# Reshaping a nanobody against a bacterial SnoaL-like domain

The target was a bacterial SnoaL-like domain-containing protein, possibly a single domain of it: MEKDALVKLAIEYFKKVDAGDASYLDLFSEEVDFFFPKFGRAMGKDSLVEFGNRIGSSLSSIWHDIDGFNITVSGNTVIVEGQEGGVMSDGTVWPDNKISTGRFCSVFEFTDHLISRMYVYVDPDFPSLDVARSSVLSGQQQA

The starting binder was a nanobody (VHH): DVQLQASGGGSVQAGGSLRLSCVASQNISDLNALGWYRQVPGSQRERVALIFKNSILYAGSVEGRFTISRDNAKNSIYLQMNNLKPEDSAVYYCRAFKGEWYWGQGTQVTVSS

A model of the two together, with the target as the first chain:
């Protein structure tokens, strides 16, 4: 598969997610290997549906800064590093300038033009509840 | 908790139609994942049709022949099965997600050639 086509499919996933368009499920294989921190690893589109229901019940909106993505392609694997943010159902906004940064990395593996693996590496502590255990580095630039 | 009761199964000749119904014990209007699965003896349950928000997932083997729908006022989910084939013979289960997955009791569909 051409590398530009794989990148386009990965970006389409983020566009559909940000638009609230559940047809993003059509981008995945039936037996997709999915991972998200604290939710764990699970197989299949039914797991994506379960995940979407759980995370979606707490969110009013989500966005990804697609123009700012750092994208690496290796064979059938696309690695996306970037910035996300959003608003939770209770009005909490992230990133929040405490410890919630919205930095993420998603690893996509493709088989037959479908996402067969998606591992997401993000801190799911959007409202910075873990501040008692964690603090930003002393040299870190603030927003 | 969601209790689900499926009905409408039966025997039919190939090329025929059946409509399955599933009634939920609770209001389903705010549920975002509702569907139909089927199982033949010795196999795992497979997704036949699933409503997820504004999207519907059909198994490739039934696309164009089966239609899932919901009626929130009746707390019901339906599966219209047209142009039935012997390989559609199975026990059909409805399923819903509310914090976790819930299964209905099955209804048998038998399609003779």
């Amino acid at each position: 598969m051409e590398k530009d086509a794989l990148v386009k499919l990965a970006i389409e996933y983020f566009k559909k997610v940000d638009a609230g368009d559940a047809s993003y499920l059509d981008l995945f294989s039936e037996e997709v290997d999915f991972f998200f921190p604290k939710f764990g690893r699970a197989m299949g589109k039914d797991s994506l549906v379960e995940f979407g229901n759980r995370i979606g019940s707490s969110l009013s909106s989500i966005w990804h800064d697609i123009d700012g993505f750092n994208i690496t392609v290796s064979g059938n694997t696309v690695i996306v590093e970037g910035q996300e943010g959003g608003v939770m159902s209770d009005g909490t906004v992230w990133p929040d300038n405490k410890i919630s940064t919205g930095r993420f990395c998603s690893v996509f593996e493709f088989t037959d033009h479908l996402i067969s693996r998606m591992y997401v590496y993000v801190d799911p502590d959007f409202p910075s509840l873990d501040v008692a255990r964690s603090s930003v580095l002393s040299g870190q630039q603030q927003a | 908790d969601v209790q689900l009761q499926a009905s409408g199964g039966g025997s039919v000749q190939a090329g025929g139609s059946l409509r399955l119904s599933c009634v939920a014990s609770q209001n389903i209007s705010d549920l975002n994942a509702l569907g139909w699965y089927r199982q033949v003896p010795g196999s795992q349950r497979e997704r036949v049709a699933l409503i997820f928000k504004n999207s519907i997932l059909y198994a490739g083997s039934v696309e164009g022949r089966f239609t899932i729908s919901r009626d929130n006022a009746k707390n019901s989910i339906y599966l219209q099965m047209n142009n039935l084939k012997p390989e559609d013979s199975a026990v059909y289960y409805c399923r819903a997600f509310k914090g976790e997955w819930y299964w209905g009791q099955g209804t048998q569909v038998t399609v003779s050639s």

Residues are numbered sequentially along each chain, without an antibody numbering scheme. All structures and binding effects described here were computed, not measured.

The site was largely helical, taking in target residues A22 to D26 and a second stretch between K45 and R54. Target A22, L25 and V49 offered nonpolar surface, which the nanobody covered mainly with CDR2 residues, including L50, F52 and L57. Target D46 accepted a hydrogen bond from the binder's framework Y37 and formed salt bridges with framework R47 and CDR3 R95. Also from CDR3, F97 lay against target E50, N53 and R54, and W101 against target V49.

Every substitution was made in the binder. Each round was built on and compared with the best design so far, called the reference.

## Round 1: A33→T

With A33→T in CDR1, the nanobody was predicted to bind far more tightly than the starting design. The alanine had only grazed target V49 and N53, whereas the threonine hydrogen-bonded to target N53. Threonine adds a hydroxyl with little extra bulk, and giving that nearby amide a partner was the likely source of the gain. T33 was carried forward.

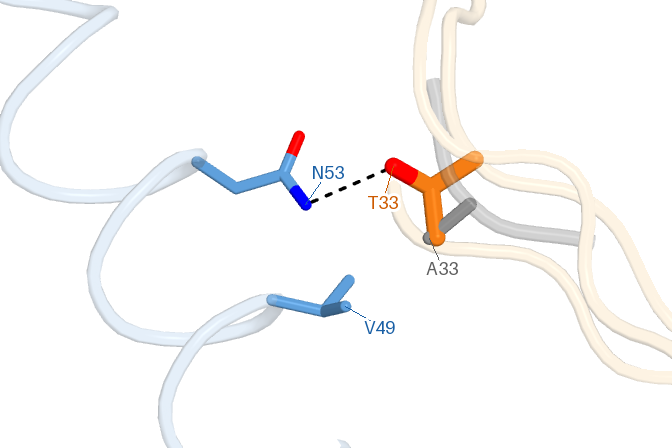
A33→T beside target V49 and N53, with the old side chain in gray, the new one in orange and target residues in blue. Only one of the repeated predictions is pictured each time, with dashes for its possible hydrogen bonds; the text counts only contacts that most of the models share.

## Round 2: S55→V and L57→P

The CDR2 pair S55→V and L57→P underperformed the reference in silico by a wide margin. Valine kept the serine's contact with target A22 and added S23, but proline hardly reached target L25, against which the leucine had packed. Binder F52 also lost contact with target G52. Proline restricts the backbone and lacks an amide hydrogen, so it may have disturbed CDR2, although valine could have contributed too. Neither was kept.

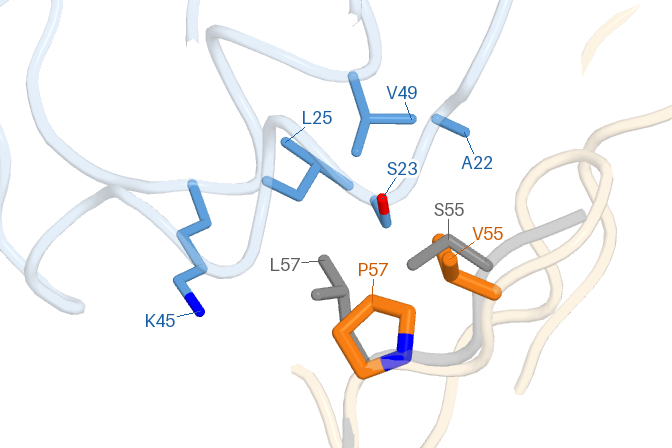
S55→V and L57→P with target A22, S23, L25, K45 and V49.

## Round 3: N32→D, N54→D and S55→N

Combining N32→D in CDR1 with N54→D and S55→N in CDR2 was expected to reduce affinity sharply, and the variant was dropped. In the reference, binder N32 brushed target N53, binder N54 hydrogen-bonded to the backbone of target A22, and binder S55 rested on that alanine. The variant could not be placed reliably on the target. Adding carboxylates near an already acidic surface was a plausible liability, but no substitution could be singled out.

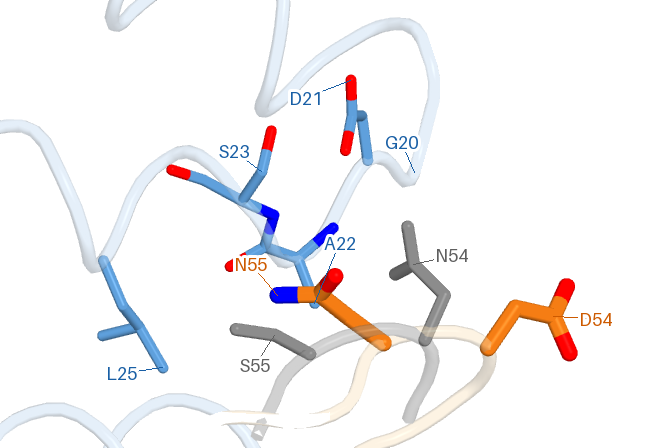
S55→N and N54→D near target G20, D21, A22, S23 and L25.

## Round 4: F97→Y

F97→Y in CDR3 left predicted affinity about where it was. The tyrosine still lay against target E50 and N53, but no longer against R54. The ring apparently served much the same purpose with or without a hydroxyl, and the reference kept F97.

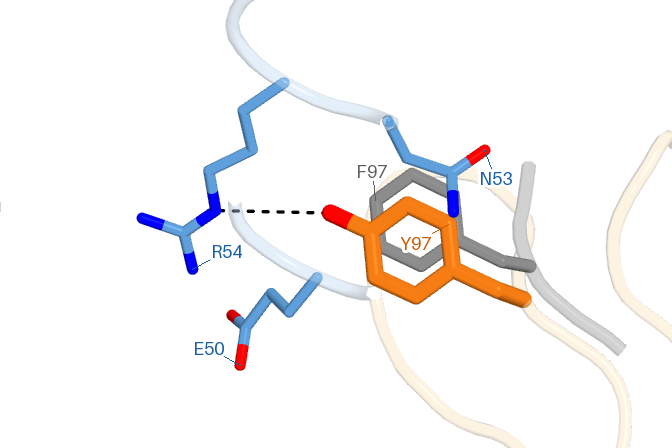
F97→Y alongside target E50, N53 and R54.

## Round 5: N54→W and F97→S

The variant carrying N54→W and F97→S was predicted to bind much more weakly. It replaced the small amide that bonded to the backbone of target A22 with a bulky indole, and removed the ring covering target E50, N53 and R54. No dependable binding geometry emerged, so crowding in CDR2 and lost packing in CDR3 both remained possible explanations. The reference stood.

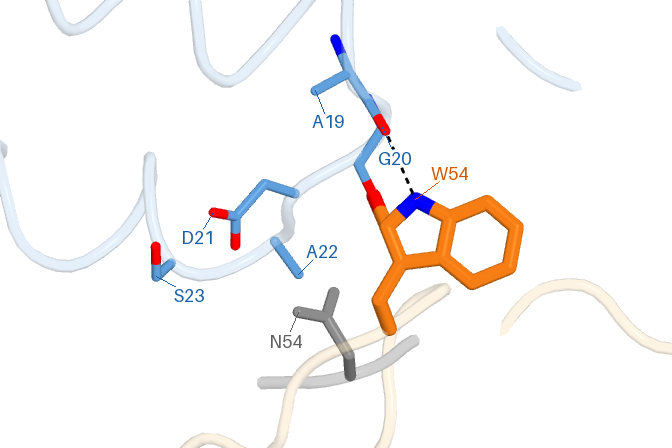
N54→W next to target A19, G20, D21, A22 and S23.

## Round 6: S55→N and L57→A

Together, S55→N and L57→A were expected to reduce affinity substantially and were discarded. The original residues had packed against target A22 and L25, respectively, but the variant's position was too uncertain to assign new contacts. Alanine would probably fall short of target L25, echoing the loss seen with proline, though the asparagine's share was unknown.

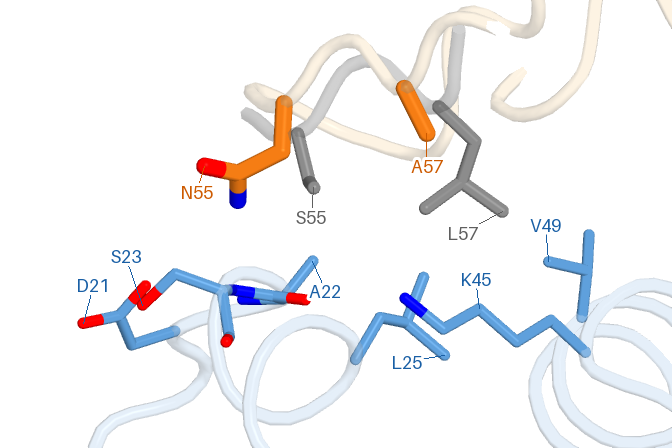
S55→N and L57→A, with the variant laid onto the earlier design's pose, near target D21, A22, S23, L25, K45 and V49.

## Round 7: N54→L

On its own, N54→L underperformed in silico. Leucine is close to asparagine in size, but its side chain cannot hydrogen-bond, and it made no consistent contact with the target. The bond from binder position 54 to the backbone of target A22 disappeared, and binder S55 formed one instead. That replacement apparently did not compensate, suggesting that a nonpolar group was poorly suited to this spot. N54 stayed.

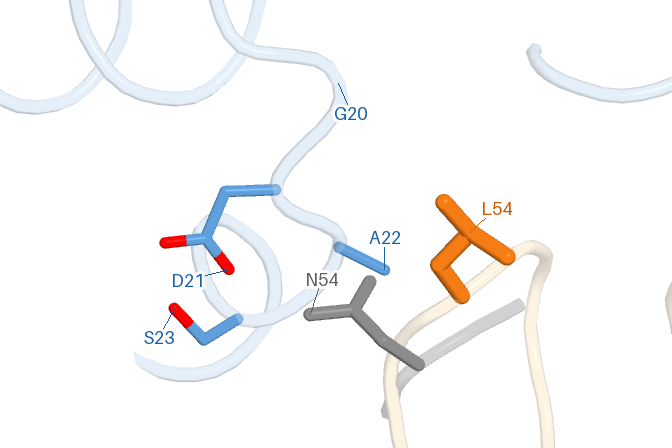
N54→L by target G20, D21, A22 and S23.

## Round 8: S55→H and F97→Y

Pairing S55→H with F97→Y gave a design that outperformed the reference in silico. Where serine had touched only target A22, histidine packed against A22 and S23 and hydrogen-bonded to target D26. Its imidazole offered both a flat packing surface and a donor long enough to reach the carboxylate.

Binder Y97 retained only target N53 among the phenylalanine's partners, and binder N54 lost its bond to the backbone of target A22. Since F97→Y alone had made little difference, histidine was the likelier source of the improvement. Both substitutions entered the reference.

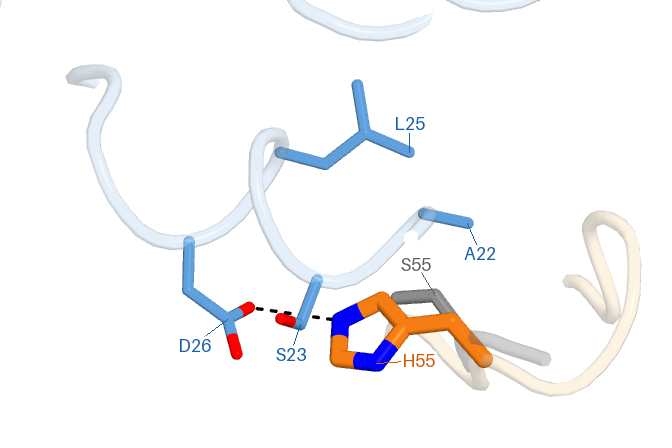
S55→H with target A22, S23, L25 and D26.

## Round 9: F52→Y and L57→R

Much weaker binding was predicted for F52→Y with L57→R, and the pair was set aside. Binder F52 had nestled among target A22, Y24, L25, V49 and G52, while binder L57 lay against target L25 and K45. The modelling did not settle on a trustworthy complex. The tyrosine hydroxyl may have been hard to accommodate in those largely nonpolar surroundings, and the arginine may have been repelled by target K45.

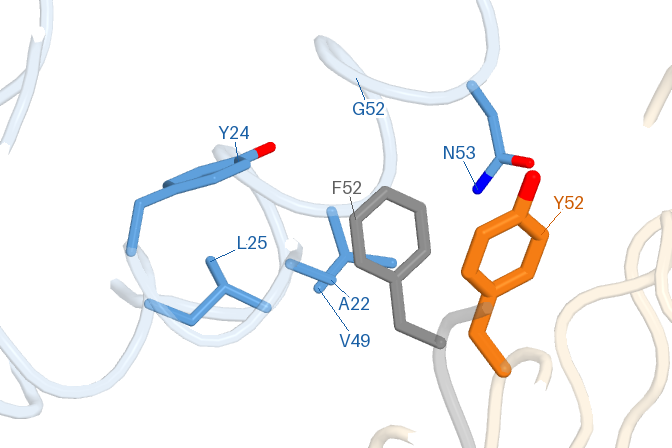
F52→Y, with the variant laid onto the earlier design's pose, among target A22, Y24, L25, V49, G52 and N53.

## Round 10: H55→V and Y97→N

H55→V plus Y97→N underperformed heavily in silico, leaving the reference unchanged. Valine preserved the packing on target A22 and S23 but could not hydrogen-bond to D26. Asparagine still touched target N53, yet nearby in CDR3, binder R95 lost its salt bridge to target D46 and binder W101 lost contact with target E50. Binder F52 also parted from target Y24.

New hydrogen bonds from binder N54 to target D21 and the A22 backbone did not rescue the design. Losing the ring at position 97 may have loosened CDR3, but that could not be separated from losing the histidine.

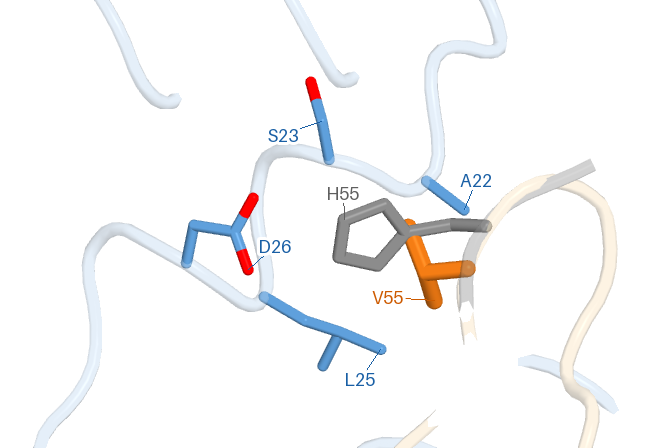
H55→V facing target A22, S23, L25 and D26.

## Round 11: K53→F, L57→Q and Y97→F

The combination of K53→F, L57→Q and Y97→F was predicted to bind more tightly. In CDR2, the lysine had rested on target A22, whereas F53 lay against target G52 and N53. Glycine leaves a helix surface open to a flat ring, and binder F53 took over this contact from binder F52. Binder Q57 gave up the leucine's contact with target K45 but kept L25 and added a hydrogen bond to target D26. Glutamine suited this boundary, with methylenes for packing and an amide for the acid.

Binder F97 again covered target E50, N53 and R54. Binder N54 gained a bond to the backbone of target G20, while binder R47 came against target K45, a potentially unfavorable meeting of positive charges. Given the earlier near equivalence of F97 and Y97, the gain probably arose in CDR2, though it could not be divided between positions 53 and 57. All three substitutions were carried forward.

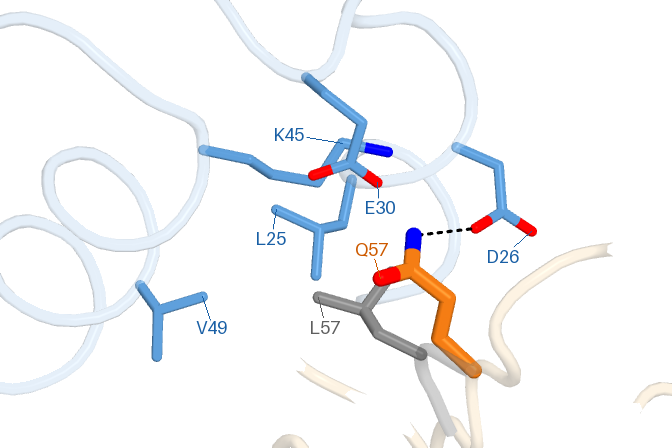
L57→Q amid target L25, D26, E30, K45 and V49.

## Round 12: N32→Q and F52→S

A large reduction in affinity was expected from N32→Q with F52→S, so neither was adopted. Glutamine, like asparagine, only skimmed target N53. Serine, however, turned the phenylalanine's packing on target A22, Y24, L25 and V49 into glancing contacts with A22, L25, V49 and N53. Binder H55 also stopped packing against target D26. Vacating the nonpolar center was the more persuasive explanation, although it was not tested alone.

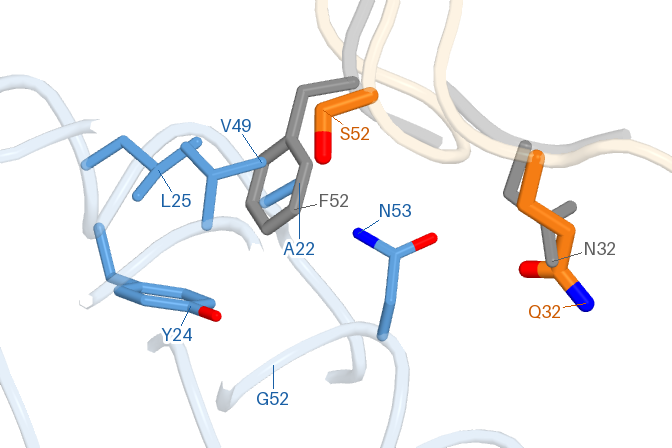
F52→S and N32→Q with target A22, Y24, L25, V49, G52 and N53.

## Round 13: T33→V and F52→W

With T33→V and F52→W, the nanobody was predicted to bind far more weakly. Valine, nearly threonine's shape, packed on target V49 and N53 but forfeited the hydrogen bond. Tryptophan kept the phenylalanine's partners, added target G52 and N53, and bonded to the backbone of target A22. Binder W101 also gained a hydrogen bond to target E50.

Against this, binder F53 lost target G52, and binder N54 lost the backbone bonds it then held to target G20 and A22. The larger ring may have gained its contacts at its neighbors' expense, compounding the missing hydroxyl at position 33. The reference was retained.

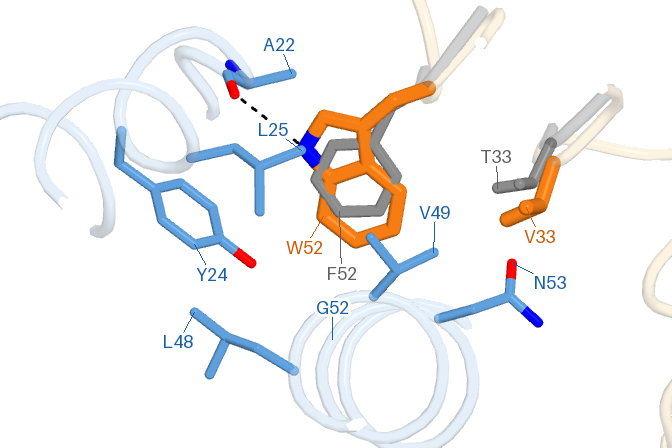
F52→W and T33→V among target A22, Y24, L25, L48, V49, G52 and N53.

## Round 14: F52→Q and W101→I

F52→Q alongside W101→I strongly underperformed in silico and went no further. Both removed aromatic rings that had converged on target V49, with binder W101 also covering target E50. The resulting complex was too uncertain to interpret. A flexible amide and a smaller aliphatic group presumably covered this surface less well.

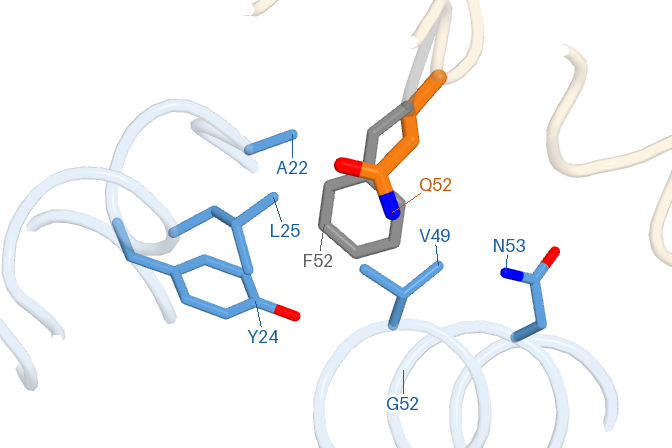
F52→Q, with the variant laid onto the earlier design's pose, near target A22, Y24, L25, V49, G52 and N53.

## Round 15: T33→I, F52→Y and F97→W

Introducing T33→I, F52→Y and F97→W was expected to reduce affinity greatly. Isoleucine removed the hydroxyl that bonded to target N53, while the other substitutions enlarged the rings facing the nonpolar patch and target E50, N53 and R54. No reliable arrangement was found, leaving both lost bonding and crowding as candidates. None of the three was kept.

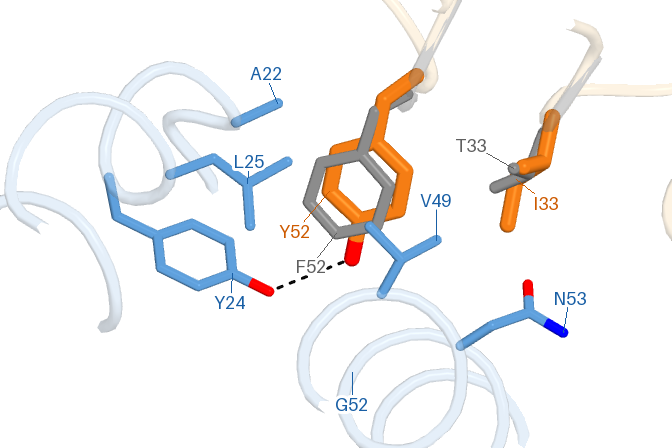
F52→Y and T33→I beside target A22, Y24, L25, V49, G52 and N53.

## Round 16: F53→Y, N54→D and H55→N

The adjacent substitutions F53→Y, N54→D and H55→N were predicted to weaken binding. Tyrosine made only light contact with target A22, G52, N53 and G56, where phenylalanine had packed on G52 and N53. Aspartate, normally unable to donate a side-chain hydrogen bond, lost the bonds to the backbone of target G20 and A22. Asparagine stayed against target A22 and S23 but no longer reached D26.

Binder F52 regained target G52, and binder Q57 bonded to target K45, but these apparently did not offset the general loosening of the loop. The reference held.

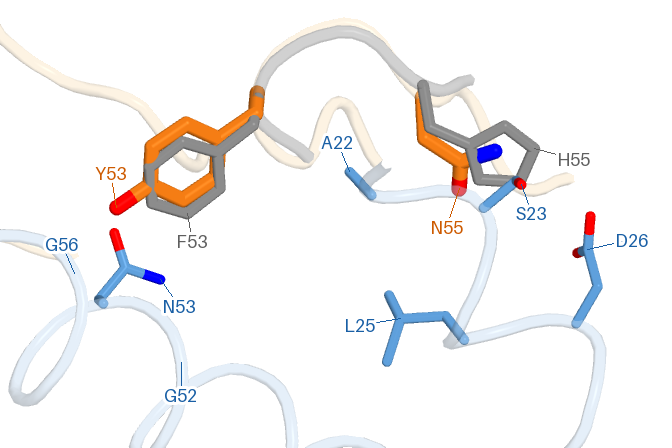
H55→N and F53→Y with target A22, S23, L25, D26, G52, N53 and G56.

## Round 17: T33→P and L50→Q

For T33→P with L50→Q, the prediction was much weaker binding. Proline removed the hydroxyl that engaged target N53 and constrained CDR1, while glutamine put a polar group where leucine had packed on target V49. Either could have been responsible, and the variant found no convincing placement. It was not adopted.

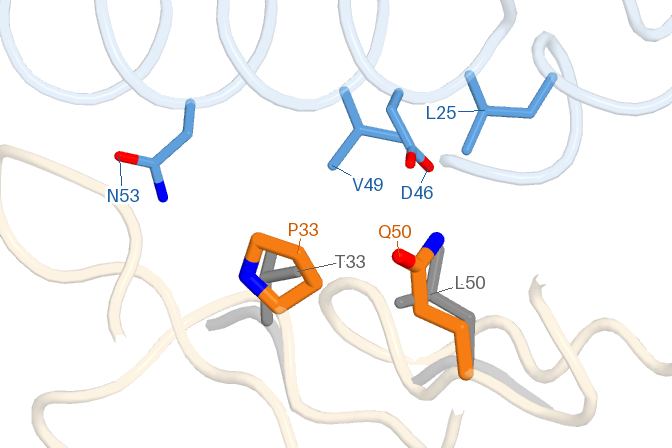
T33→P and L50→Q near target L25, D46, V49 and N53.

## The best design

The round 11 design was the best overall, carrying A33→T, K53→F, S55→H and L57→Q, with position 97 back at phenylalanine. It was predicted to bind far more tightly than the starting nanobody, and its interface was modelled with confidence.

Its sequence was: DVQLQASGGGSVQAGGSLRLSCVASQNISDLNTLGWYRQVPGSQRERVALIFFNHIQYAGSVEGRFTISRDNAKNSIYLQMNNLKPEDSAVYYCRAFKGEWYWGQGTQVTVSS

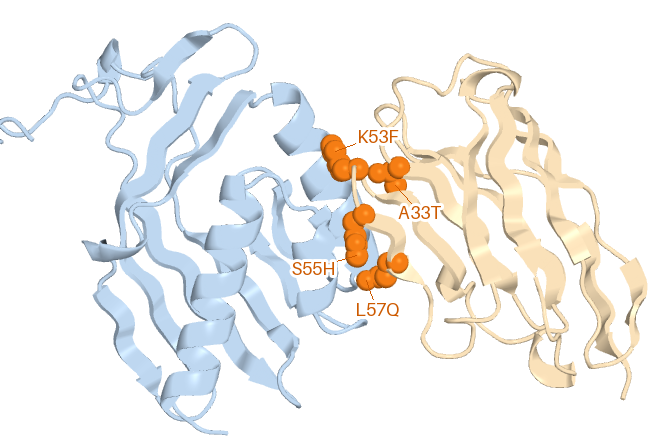
The whole final complex, with the target in pale blue, the binder in pale orange and side chains that differ from the start as orange spheres.

## What this target wants from a binder

The predictions favored a nonpolar center surrounded by well-placed hydrogen bonds. Binder F52 filled the patch formed by target A22, Y24, L25 and V49, with binder L50 and W101 also covering V49. Every variant that replaced F52 fared much worse, though each carried other substitutions. Phenylalanine at binder position 53 suited the surface at target G52, and either phenylalanine or tyrosine served at binder position 97, over target N53.

At the edges, the clearest preference was for a small hydroxyl-bearing residue, binder T33, facing target N53. The models also favored an amide at binder position 54 for the target backbone around G20 and A22, and donors able to reach target D26, supplied by binder H55 and Q57. Binder Y37, R47 and R95 engaged target D46, with R47 also pairing with target E30, but these positions were never varied.

The predictions argued against leucine at binder position 54. More tentatively, because the substitutions came in groups, they disfavored resizing F52, removing the T33 hydroxyl, losing the ring at position 97, placing aspartate at 54, or putting proline, alanine or arginine at 57. Extra contacts alone did not ensure tighter predicted binding, and the favored substitutions were those that added interactions while leaving the nonpolar center packed.